The chemical problem at this site is how to grip a surface of helix ends and loops, where exposed backbone groups and charged side chains sit beside hydrophobic patches. A binder has to cover the greasy parts while giving partners to the polar groups it takes away from water. The target is a carboxymuconolactone decarboxylase family protein, and the binder is an antibody Fv. All structures and binding outcomes here are computer predictions based on a modelled interface, and none has been measured.

Target: MAPNEQAQKNHDELFPNHVSTVAVTDPELIEIFDNFAFDELLRTTKLDIRTRLMVQLAAIIACQAVREYRAMLGAALNVGVTPIEAKEILYHAVPYVGIARAYDFIQATNEVMMERGIEIPLPA

Starting design: VH: QVQLVQSGAEVKKPGASVKVSCKASGYTSTFSVIHWVRQAPGQGLEWMGYIYLGFGITKYNEKFKGKATMTSDTSASTAYMELSSLRSDDTAVYYCARNAPDGIAFGYWGQGTTVTVSS VL: DIVMTQSPSTLSASVGDRVTITCKASQSVVRLLAWYQQKPGKAPKLLISDATTLQSGVPSRFSGSGSGTEFTLTISSLQPDDFATYFCQQYFNLPYTFGQGTKLEIK

This is the structural model for those sequences.
């Protein structure tokens, strides 16, 4: 079982060279999810890819899914979300998630940037 | 204005070591990254690794592990790269570089330091 | 390591010509590709970042295009100052890697 061709193409644009254990162990779920997330939702979207990733990062912070945030932050940087924009997305989430819930995401953000040799932005 | 000023040319014998400096000035922060890039005569560019000023965190291209050691002096805003056990094929120009503002590509480059290894 | 392959290796052209240099990556780098210009005895100079973003102070005759594995640098009307060697570079994965270079010469 595999996601349709368009879903695979759109997924691979964001996550090239990604090897997924979950796609091997849970192929039916991944097929359903990828066809929805990477094809059906995208067919009529008005948000460009960069804006879409910025919105998704904020949603993931709100869900407190730090492992998924690391992967999505990497994808966002790949499509032109800047280091300053990434920090600002996180900062603008703080009034709604609280500072205590933001700390793991501050650390994850800095770690993703350091792993790629990206200068960590100084707060304005 | 951001500037990267490197130490002067070095002539060394095989087996020696050399330490190249890169002083960052202008708009400098403790989270700045200095990359090192090699260019052998008539050849292309090779990324060697980076160091964070302030943190001292490094990452090396595997090709240069054991050959290159990167350090920094945060108070002097200076990065260093030491090359050990020099061989004739270490002859090259060594550049330091820094990321462009709010970007990843190398927007600022030092003038280069020529290291010549000969008998 | 991601291998970056430029073509052509050498390009002869005249002032006023439109020139195109191609860079191919051995795997997708999405849009994390830069173009540099290097003149003899000088450090490289960043022209284009993120495949298409023209750097401040770089003439508008330079443009970049492409994504994924194939990228192009175009000079719309070649000027005398443009004769140099051009390198592409990916910064998607460590180690960062450069193309072998394209030397642009006077015809």
């Amino acid at each position: 079982m595999a996601p349709n061709e368009q879903a695979q193409k759109n997924h691979d644009e964001l996550f090239p060279n990604h090897v997924s254990t979950v796609a091997v162990t849970d192929p039916e779920l991944i097929e359903i999810f990828d066809n929805f997330a990477f094809d059906e939702l995208l067919r009529t979207t008005k948000l460009d890819i960069r804006t879409r990733l910025m919105v998704q990062l904020a949603a993931i912070i709100a869900c407190q899914a730090v492992r998924e945030y690391r992967a999505m932050l990497g994808a966002a940087l790949n499509v032109g979300v800047t280091p300053i924009e990434a920090k600002e997305i996180l900062y603008h989430a703080v009034p709604y998630v609280g500072i205590a819930r933001a700390y793991d995401f501050i650390q994850a953000t800095n770690e993703v940037m350091m792993e790629r040799g990206i200068e960590i932005p100084l707060p304005a | 204005q951001v500037q990267l000023v490197q130490s002067g040319a070095e002539v060394k014998k095989p087996g020696a070591s050399v330490k190249v400096s890169c002083k960052a000035s202008g708009y400098t922060s403790t989270f700045s990254v200095i990359h090192w890039v090699r260019q052998a005569p008539g050849q292309g560019l090779e990324w060697m690794g980076y160091i964070y000023l302030g943190f001292g965190i490094t990452k090396y291209n595997e090709k240069f592990k054991g050959k290159a050691t990167m350090t920094s002096d945060t108070s002097a805003s200076t990065a260093y790269m030491e090359l050990s056990s020099l061989r004739s094929d270490d002859t090259a120009v060594y550049y330091c570089a820094r990321n462009a503002p709010d970007g990843i590509a190398f927007g600022y480059w030092g003038q280069g330091t020529t290291v010549t290894v000969s008998s | 390591d991601i291998v970056m392959t430029q073509s052509p290796s050498t390009l002869s052209a005249s002032v006023g010509d439109r020139v195109t240099i191609t860079c191919k990556a051995s795997q997708s780098v999405v849009r994390l590709l830069a173009w540099y210009q290097q003149k003899p005895g000088k450090a490289p100079k960043l022209l284009i970042s993120d495949a298409t973003t023209l750097q401040s102070g770089v003439p508008s005759r330079f443009s970049g295009s492409g994504s994924g594995t194939e990228f192009t640098l175009t000079i719309s009307s070649l000027q005398p100052d443009d004769f140099a060697t051009y390198f592409c570079q990916q910064y998607f994965n460590l180690p960062y890697t450069f193309g072998q270079g394209t030397k642009l010469e006077i015809k």

Binder residues are marked HC (heavy chain) or LC (light chain), and unmarked residues belong to the target. Numbering is sequential along each chain, with no antibody scheme applied.

At the start, the HC loops mostly face the stretch from M114 to L122, with HC D102 reaching over to T82 and I84. The LC covers P16, N17, N78 and V79, and also meets the backbone of R116.

Trial 1 makes HC S32R in CDR-H1, and predicted binding stays about the same. The serine only grazes E119, whereas the arginine lies against it and forms a salt bridge. Next door, HC F31 loses its packing on I120 and L122, so the new charge pair may be paid for in hydrophobic contact. The starting design is kept.

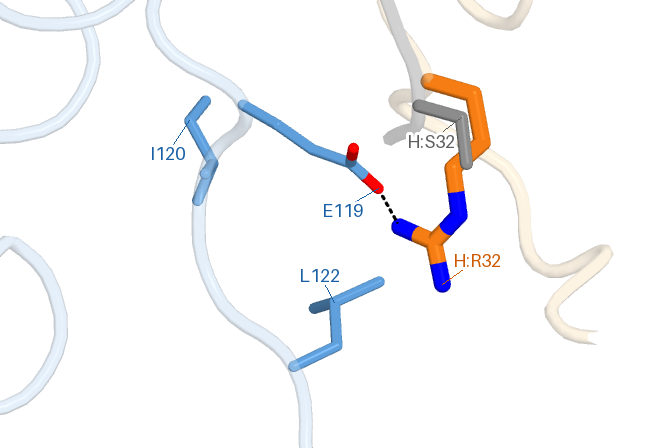
HC S32R is shown with the old side chain in gray, the new one in orange, and target residues E119, I120 and L122 in blue. Throughout, dashed lines are the polar contacts of just the one model drawn; the text counts only contacts that most of the models share.

In trial 2, HC D102Y in CDR-H3 is computed to be strongly unfavorable. The aspartate nestles against T82 and I84, hydrogen bonding to T82 and to the I84 backbone. A small carboxylate suits such a spot at the start of a helix, where backbone NH groups often lack partners. Tyrosine is neutral and much larger, and probably cannot do that job, although the variant has no reliable pose to inspect.

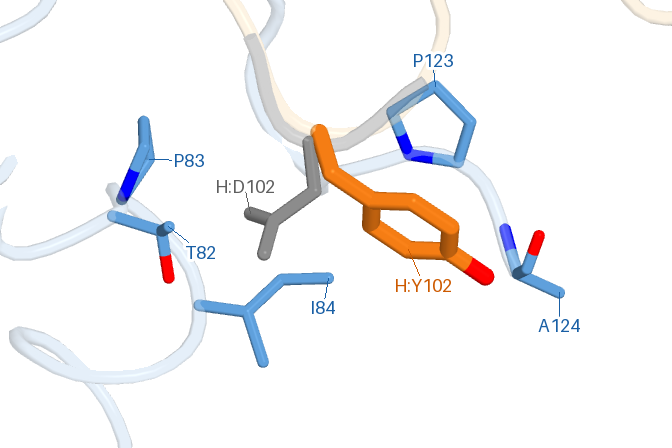
HC D102Y is shown with target residues T82, P83, I84, P123 and A124.

LC Y91D, in CDR-L3, comes out as neutral for predicted binding in trial 3. Both side chains merely brush R116, so the added negative charge makes no salt bridge. Across the interface, HC S32 and HC N99 gain hydrogen bonds to E119, while HC V33 loses its bond to E119, HC N99 its bond to G117, and HC R98 its packing on E119. The reshuffling brings no apparent net benefit, and the substitution is dropped.

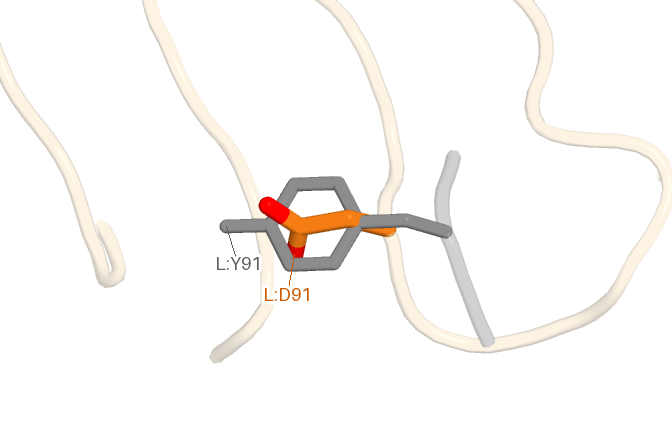
LC Y91D is shown with no target residue near enough to be drawn.

Trial 4 shortens a CDR-H3 side chain with HC I104V, which is expected to bind about as well as the start. Valine rests against I118 just as isoleucine does, suggesting that the extra carbon contributes little. Isoleucine is retained.

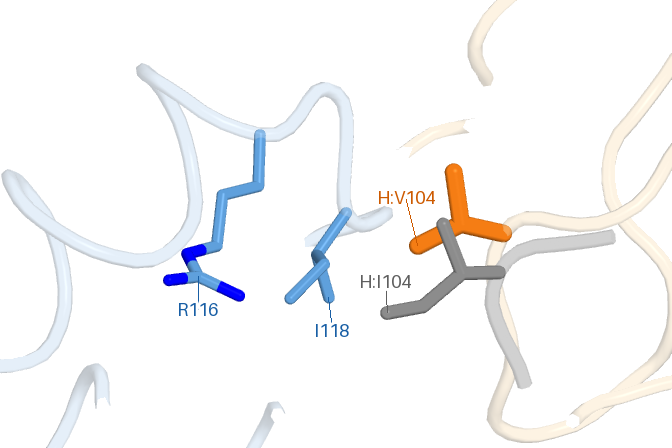
HC I104V is shown beside target residues R116 and I118.

The trial 5 variant, HC V33R/LC R31H, is expected to be a far weaker binder. HC V33 in CDR-H1 packs against E119 and hydrogen bonds to it through its own backbone. LC R31 in CDR-L1 lies on N78 and V79 and bonds to the V79 backbone. The variant cannot be placed with confidence. Crowding by a long arginine where a valine sat is plausible, but this trial cannot separate the substitutions.

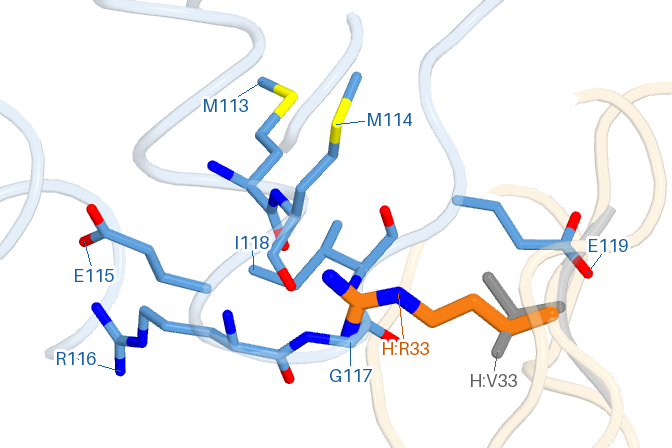
HC V33R is shown with the variant laid onto the earlier design's pose, alongside target residues M113 through E119.

Trial 6 tries HC V33T, with no appreciable change in computed binding. Threonine has nearly the size and branched shape of valine and still packs against E119, though the backbone hydrogen bond is no longer seen. The position appears to accept a hydroxyl on a compact side chain. The start remains the best design so far.

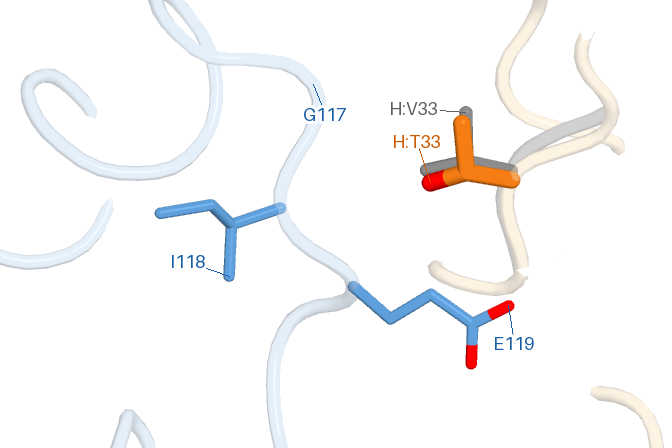
HC V33T is shown with target residues G117, I118 and E119.

In trial 7, LC Y96R in CDR-L3 is computed to be favorable. The tyrosine hydrogen bonds to the backbone of R116, and the arginine reaches the backbones of both R116 and G117. A target helix ends here, and its exposed carbonyls are likely good partners for a flexible, positively charged donor. Elsewhere, HC S32 gains a bond to E119, while HC V33 and HC N99 lose their bonds to E119 and G117 respectively, and HC R98 loses its packing on E119. LC Y96R is carried forward.

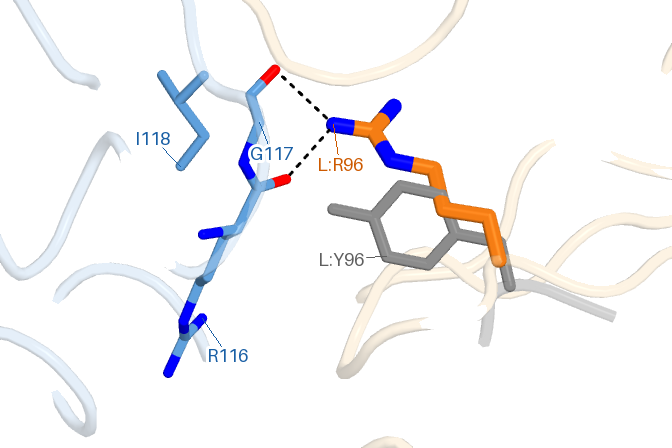
LC Y96R is shown with target residues R116, G117 and I118.

Trial 8 adds HC Y50N/LC L94W, and the result is expected to be a stronger binder. In CDR-H2, HC Y50 bonds to the M114 backbone and leans on G117, but the asparagine makes no lasting contact. In CDR-L3, LC L94 only skims E115 and R116, whereas tryptophan covers R116 and G117 and hydrogen bonds to the E115 backbone. Glycine leaves room for a flat ring to approach the main chain, which could explain the gain, but neither substitution is tested alone.

Nearby contacts shift too. HC F31 trades L122 for M114, HC S29 picks up P121, and HC V33 regains its bond to E119, while HC S32 and HC H35 lose hydrogen bonds. Both substitutions join the best design so far.

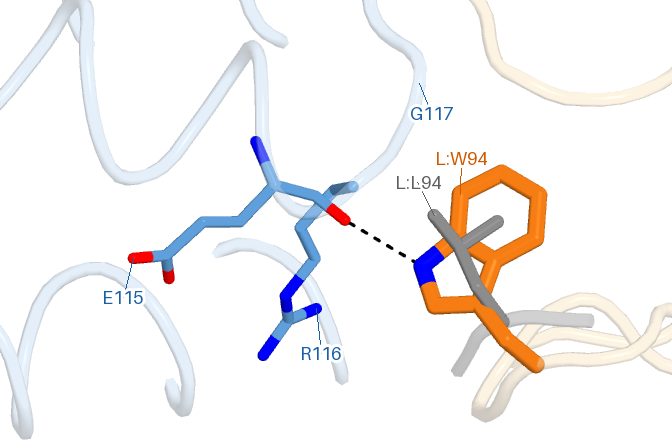
LC L94W is shown with target residues E115, R116 and G117.

With LC F92P in CDR-L3, trial 9 is expected to give a weaker binder. The phenylalanine ring spans P16 and N78, while proline leaves P16 and hardly reaches N78. Lost packing is the likely cost, and proline may also constrain the loop. New contacts from LC Q27 to N17 and LC W94 to E115 do not appear to compensate, so phenylalanine stays.

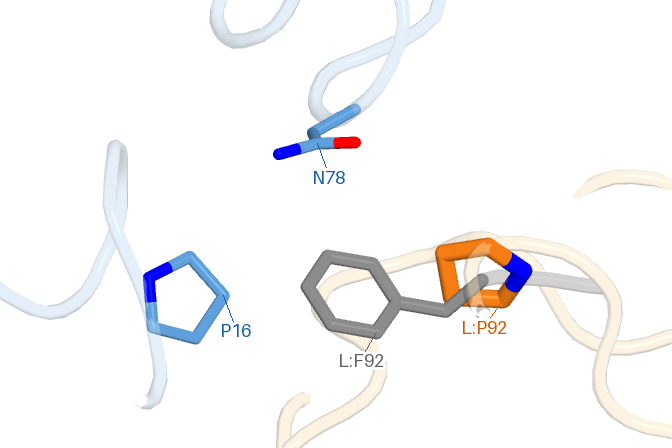
LC F92P is shown with target residues P16 and N78.

Trial 10, LC R31I, is computed to be roughly neutral. In the best design so far, this arginine packs against V79 and hydrogen bonds to the backbones of N78 and V79. Isoleucine keeps only the packing. Those bonds seem to add little net strength, perhaps because water can replace them, and the substitution is not adopted.

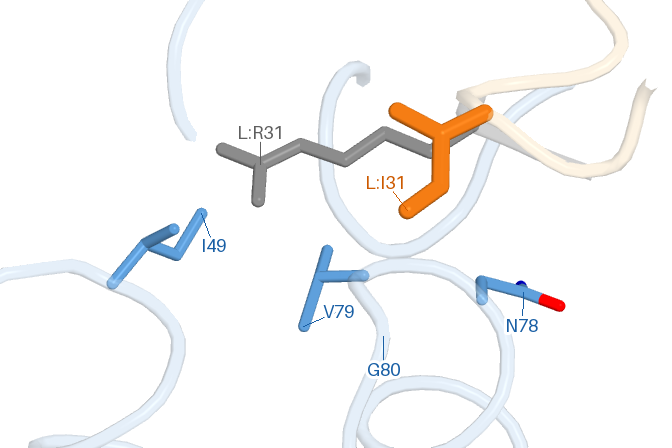
LC R31I is shown with target residues I49, N78, V79 and G80.

HC V33W/LC R96N, in trial 11, is computed to be highly unfavorable. It puts a large ring where valine meets E119, and shortens the side chain that bonds to the R116 backbone. No dependable pose emerges, so crowding in the HC and lost reach in the LC both remain possible causes. Neither substitution is kept.

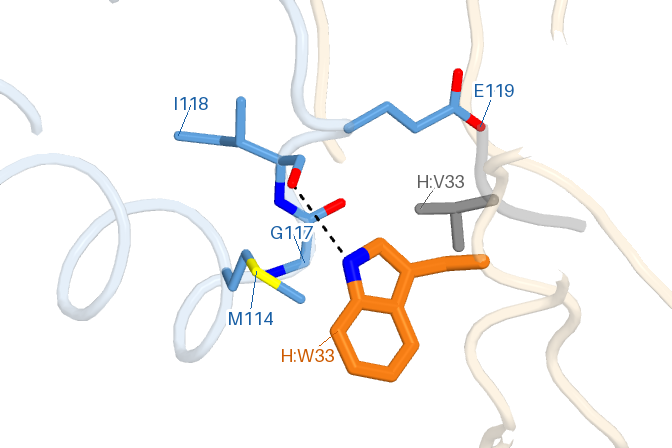
HC V33W is shown with target residues M114, G117, I118 and E119.

Trial 12 combines HC D102H/LC F92L, and a much weaker binder is expected. Histidine still touches I84 and finds the P123 backbone, but it gives up the aspartate's hydrogen bonds to T82 and I84. Leucine keeps the phenylalanine's contact with P16 and loses N78. Both positions have already been sensitive to single substitutions, so either change may contribute.

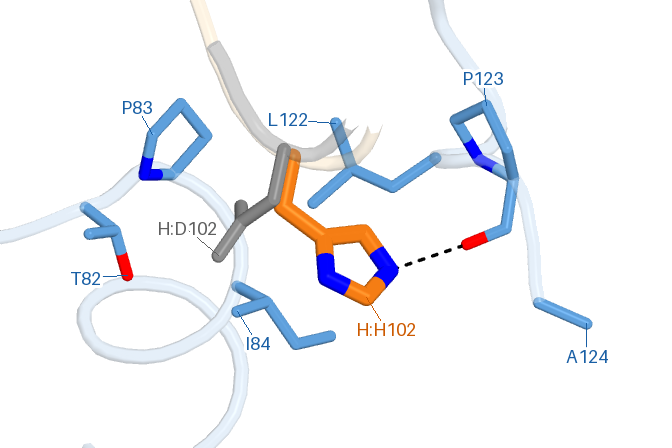
HC D102H is shown with target residues including T82, I84 and P123.

In trial 13, HC F31W/HC D102I is computed to be very unfavorable. The CDR-H1 tryptophan packs against M114 and I120 as phenylalanine does, and HC I57 gains contact with M114 while HC S29 leaves P121. The isoleucine replacing HC D102 has no stable contact with the target. Losing the polar hold on T82 and I84 is the likelier cause, consistent with trial 2, although the tryptophan's own effect is unknown.

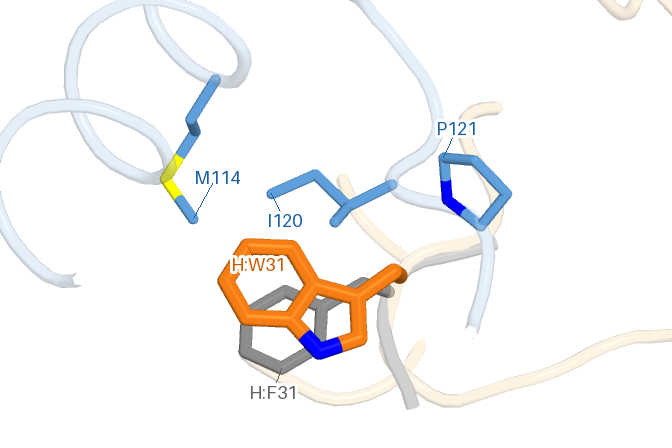
HC F31W is shown with target residues M114, I120 and P121.

Trial 14 changes neighbors in CDR-H3 with HC R98Y/HC N99D, and is expected to yield a far weaker binder. Beforehand, HC R98 forms a salt bridge with E119, and HC N99 hydrogen bonds to the G117 backbone. The variant's pose is too uncertain to read. Removing a positive charge and adding a negative one near a glutamate plausibly turns attraction into repulsion, but each substitution's share is unresolved.

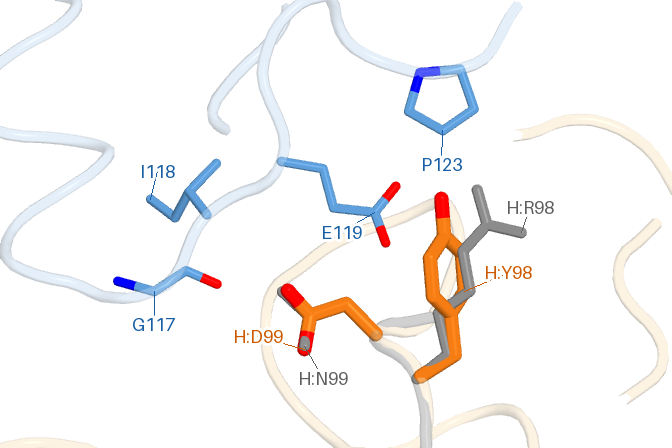
HC R98Y/HC N99D is shown with the variant laid onto the earlier design's pose, near target residues G117, I118, E119 and P123.

On its own, HC V33H is computed to be strongly unfavorable in trial 15. Valine's packing and backbone bond with E119 disappear, and the histidine lies against G117 instead. HC Y52 swaps a backbone hydrogen bond from M114 to I120, and HC F31 loses M114, as though the larger ring displaces this target segment. A size limit would also fit the tolerated threonine and the poor predictions for the pairs containing arginine or tryptophan here. Valine stays.

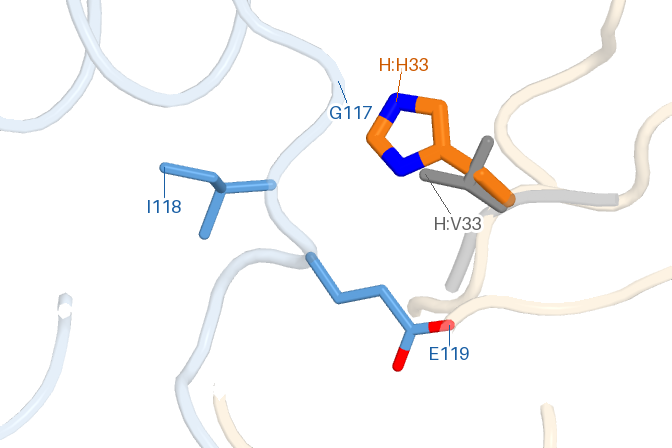
HC V33H is shown with target residues G117, I118 and E119.

Trial 16 makes HC I104Q, which is expected to be a stronger binder than the best design so far. Glutamine packs against I118 as isoleucine does, with no new hydrogen bond to the target, and HC S29 loses its contact with P121. The contacts do not explain the improvement. The substitution is kept.

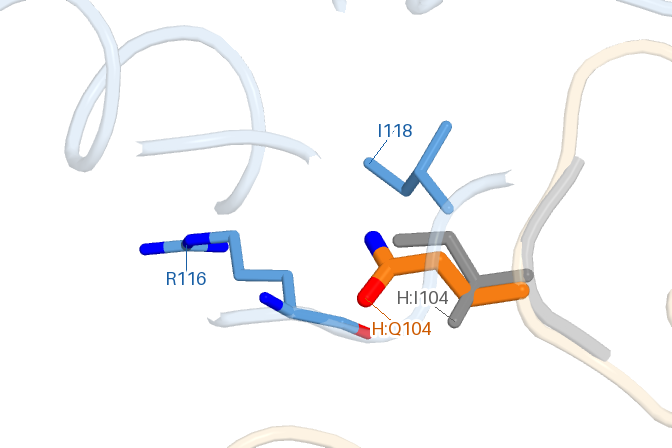
HC I104Q is shown beside target residues R116 and I118.

The best design overall is the trial 16 variant, which carries HC Y50N/HC I104Q/LC L94W/LC Y96R. It has a confidently modelled interface and is expected to be a much stronger binder than the start.

Final design: VH: QVQLVQSGAEVKKPGASVKVSCKASGYTSTFSVIHWVRQAPGQGLEWMGNIYLGFGITKYNEKFKGKATMTSDTSASTAYMELSSLRSDDTAVYYCARNAPDGQAFGYWGQGTTVTVSS VL: DIVMTQSPSTLSASVGDRVTITCKASQSVVRLLAWYQQKPGKAPKLLISDATTLQSGVPSRFSGSGSGTEFTLTISSLQPDDFATYFCQQYFNWPRTFGQGTKLEIK

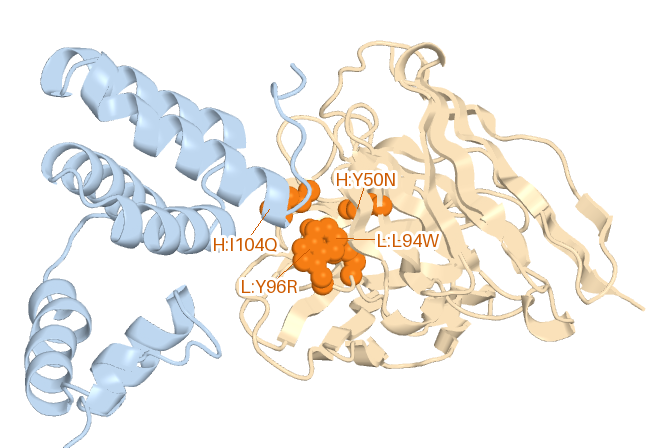
The whole final complex is shown with the target in pale blue, the binder in pale orange, and the side chains that differ from the start as orange spheres.

For this target, the predictions favor a binder that pairs with exposed backbone at the helix ends. That means aspartate at HC 102 for T82 and I84, and arginine at LC 96 for the R116 backbone. Tryptophan at LC 94, covering E115 to G117, is favored in combination with asparagine at HC 50. Along G117 to E119, they favor a compact valine or threonine at HC 33, and keeping the HC R98 and HC N99 pair.

Aromatic packing completes the modelled interface, with LC F92 on P16 and N78, HC F31 on I120, and HC Y52 on M114 and G117. Against I118, glutamine at HC 104 is preferred to isoleucine or valine, while HC 32, LC 31 and LC 91 each tolerate the substitution tried there alone. The predictions argue against bulk at HC 33, replacing the carboxylate at HC 102, proline at LC 92, and making HC 98 and HC 99 jointly more negative beside E119.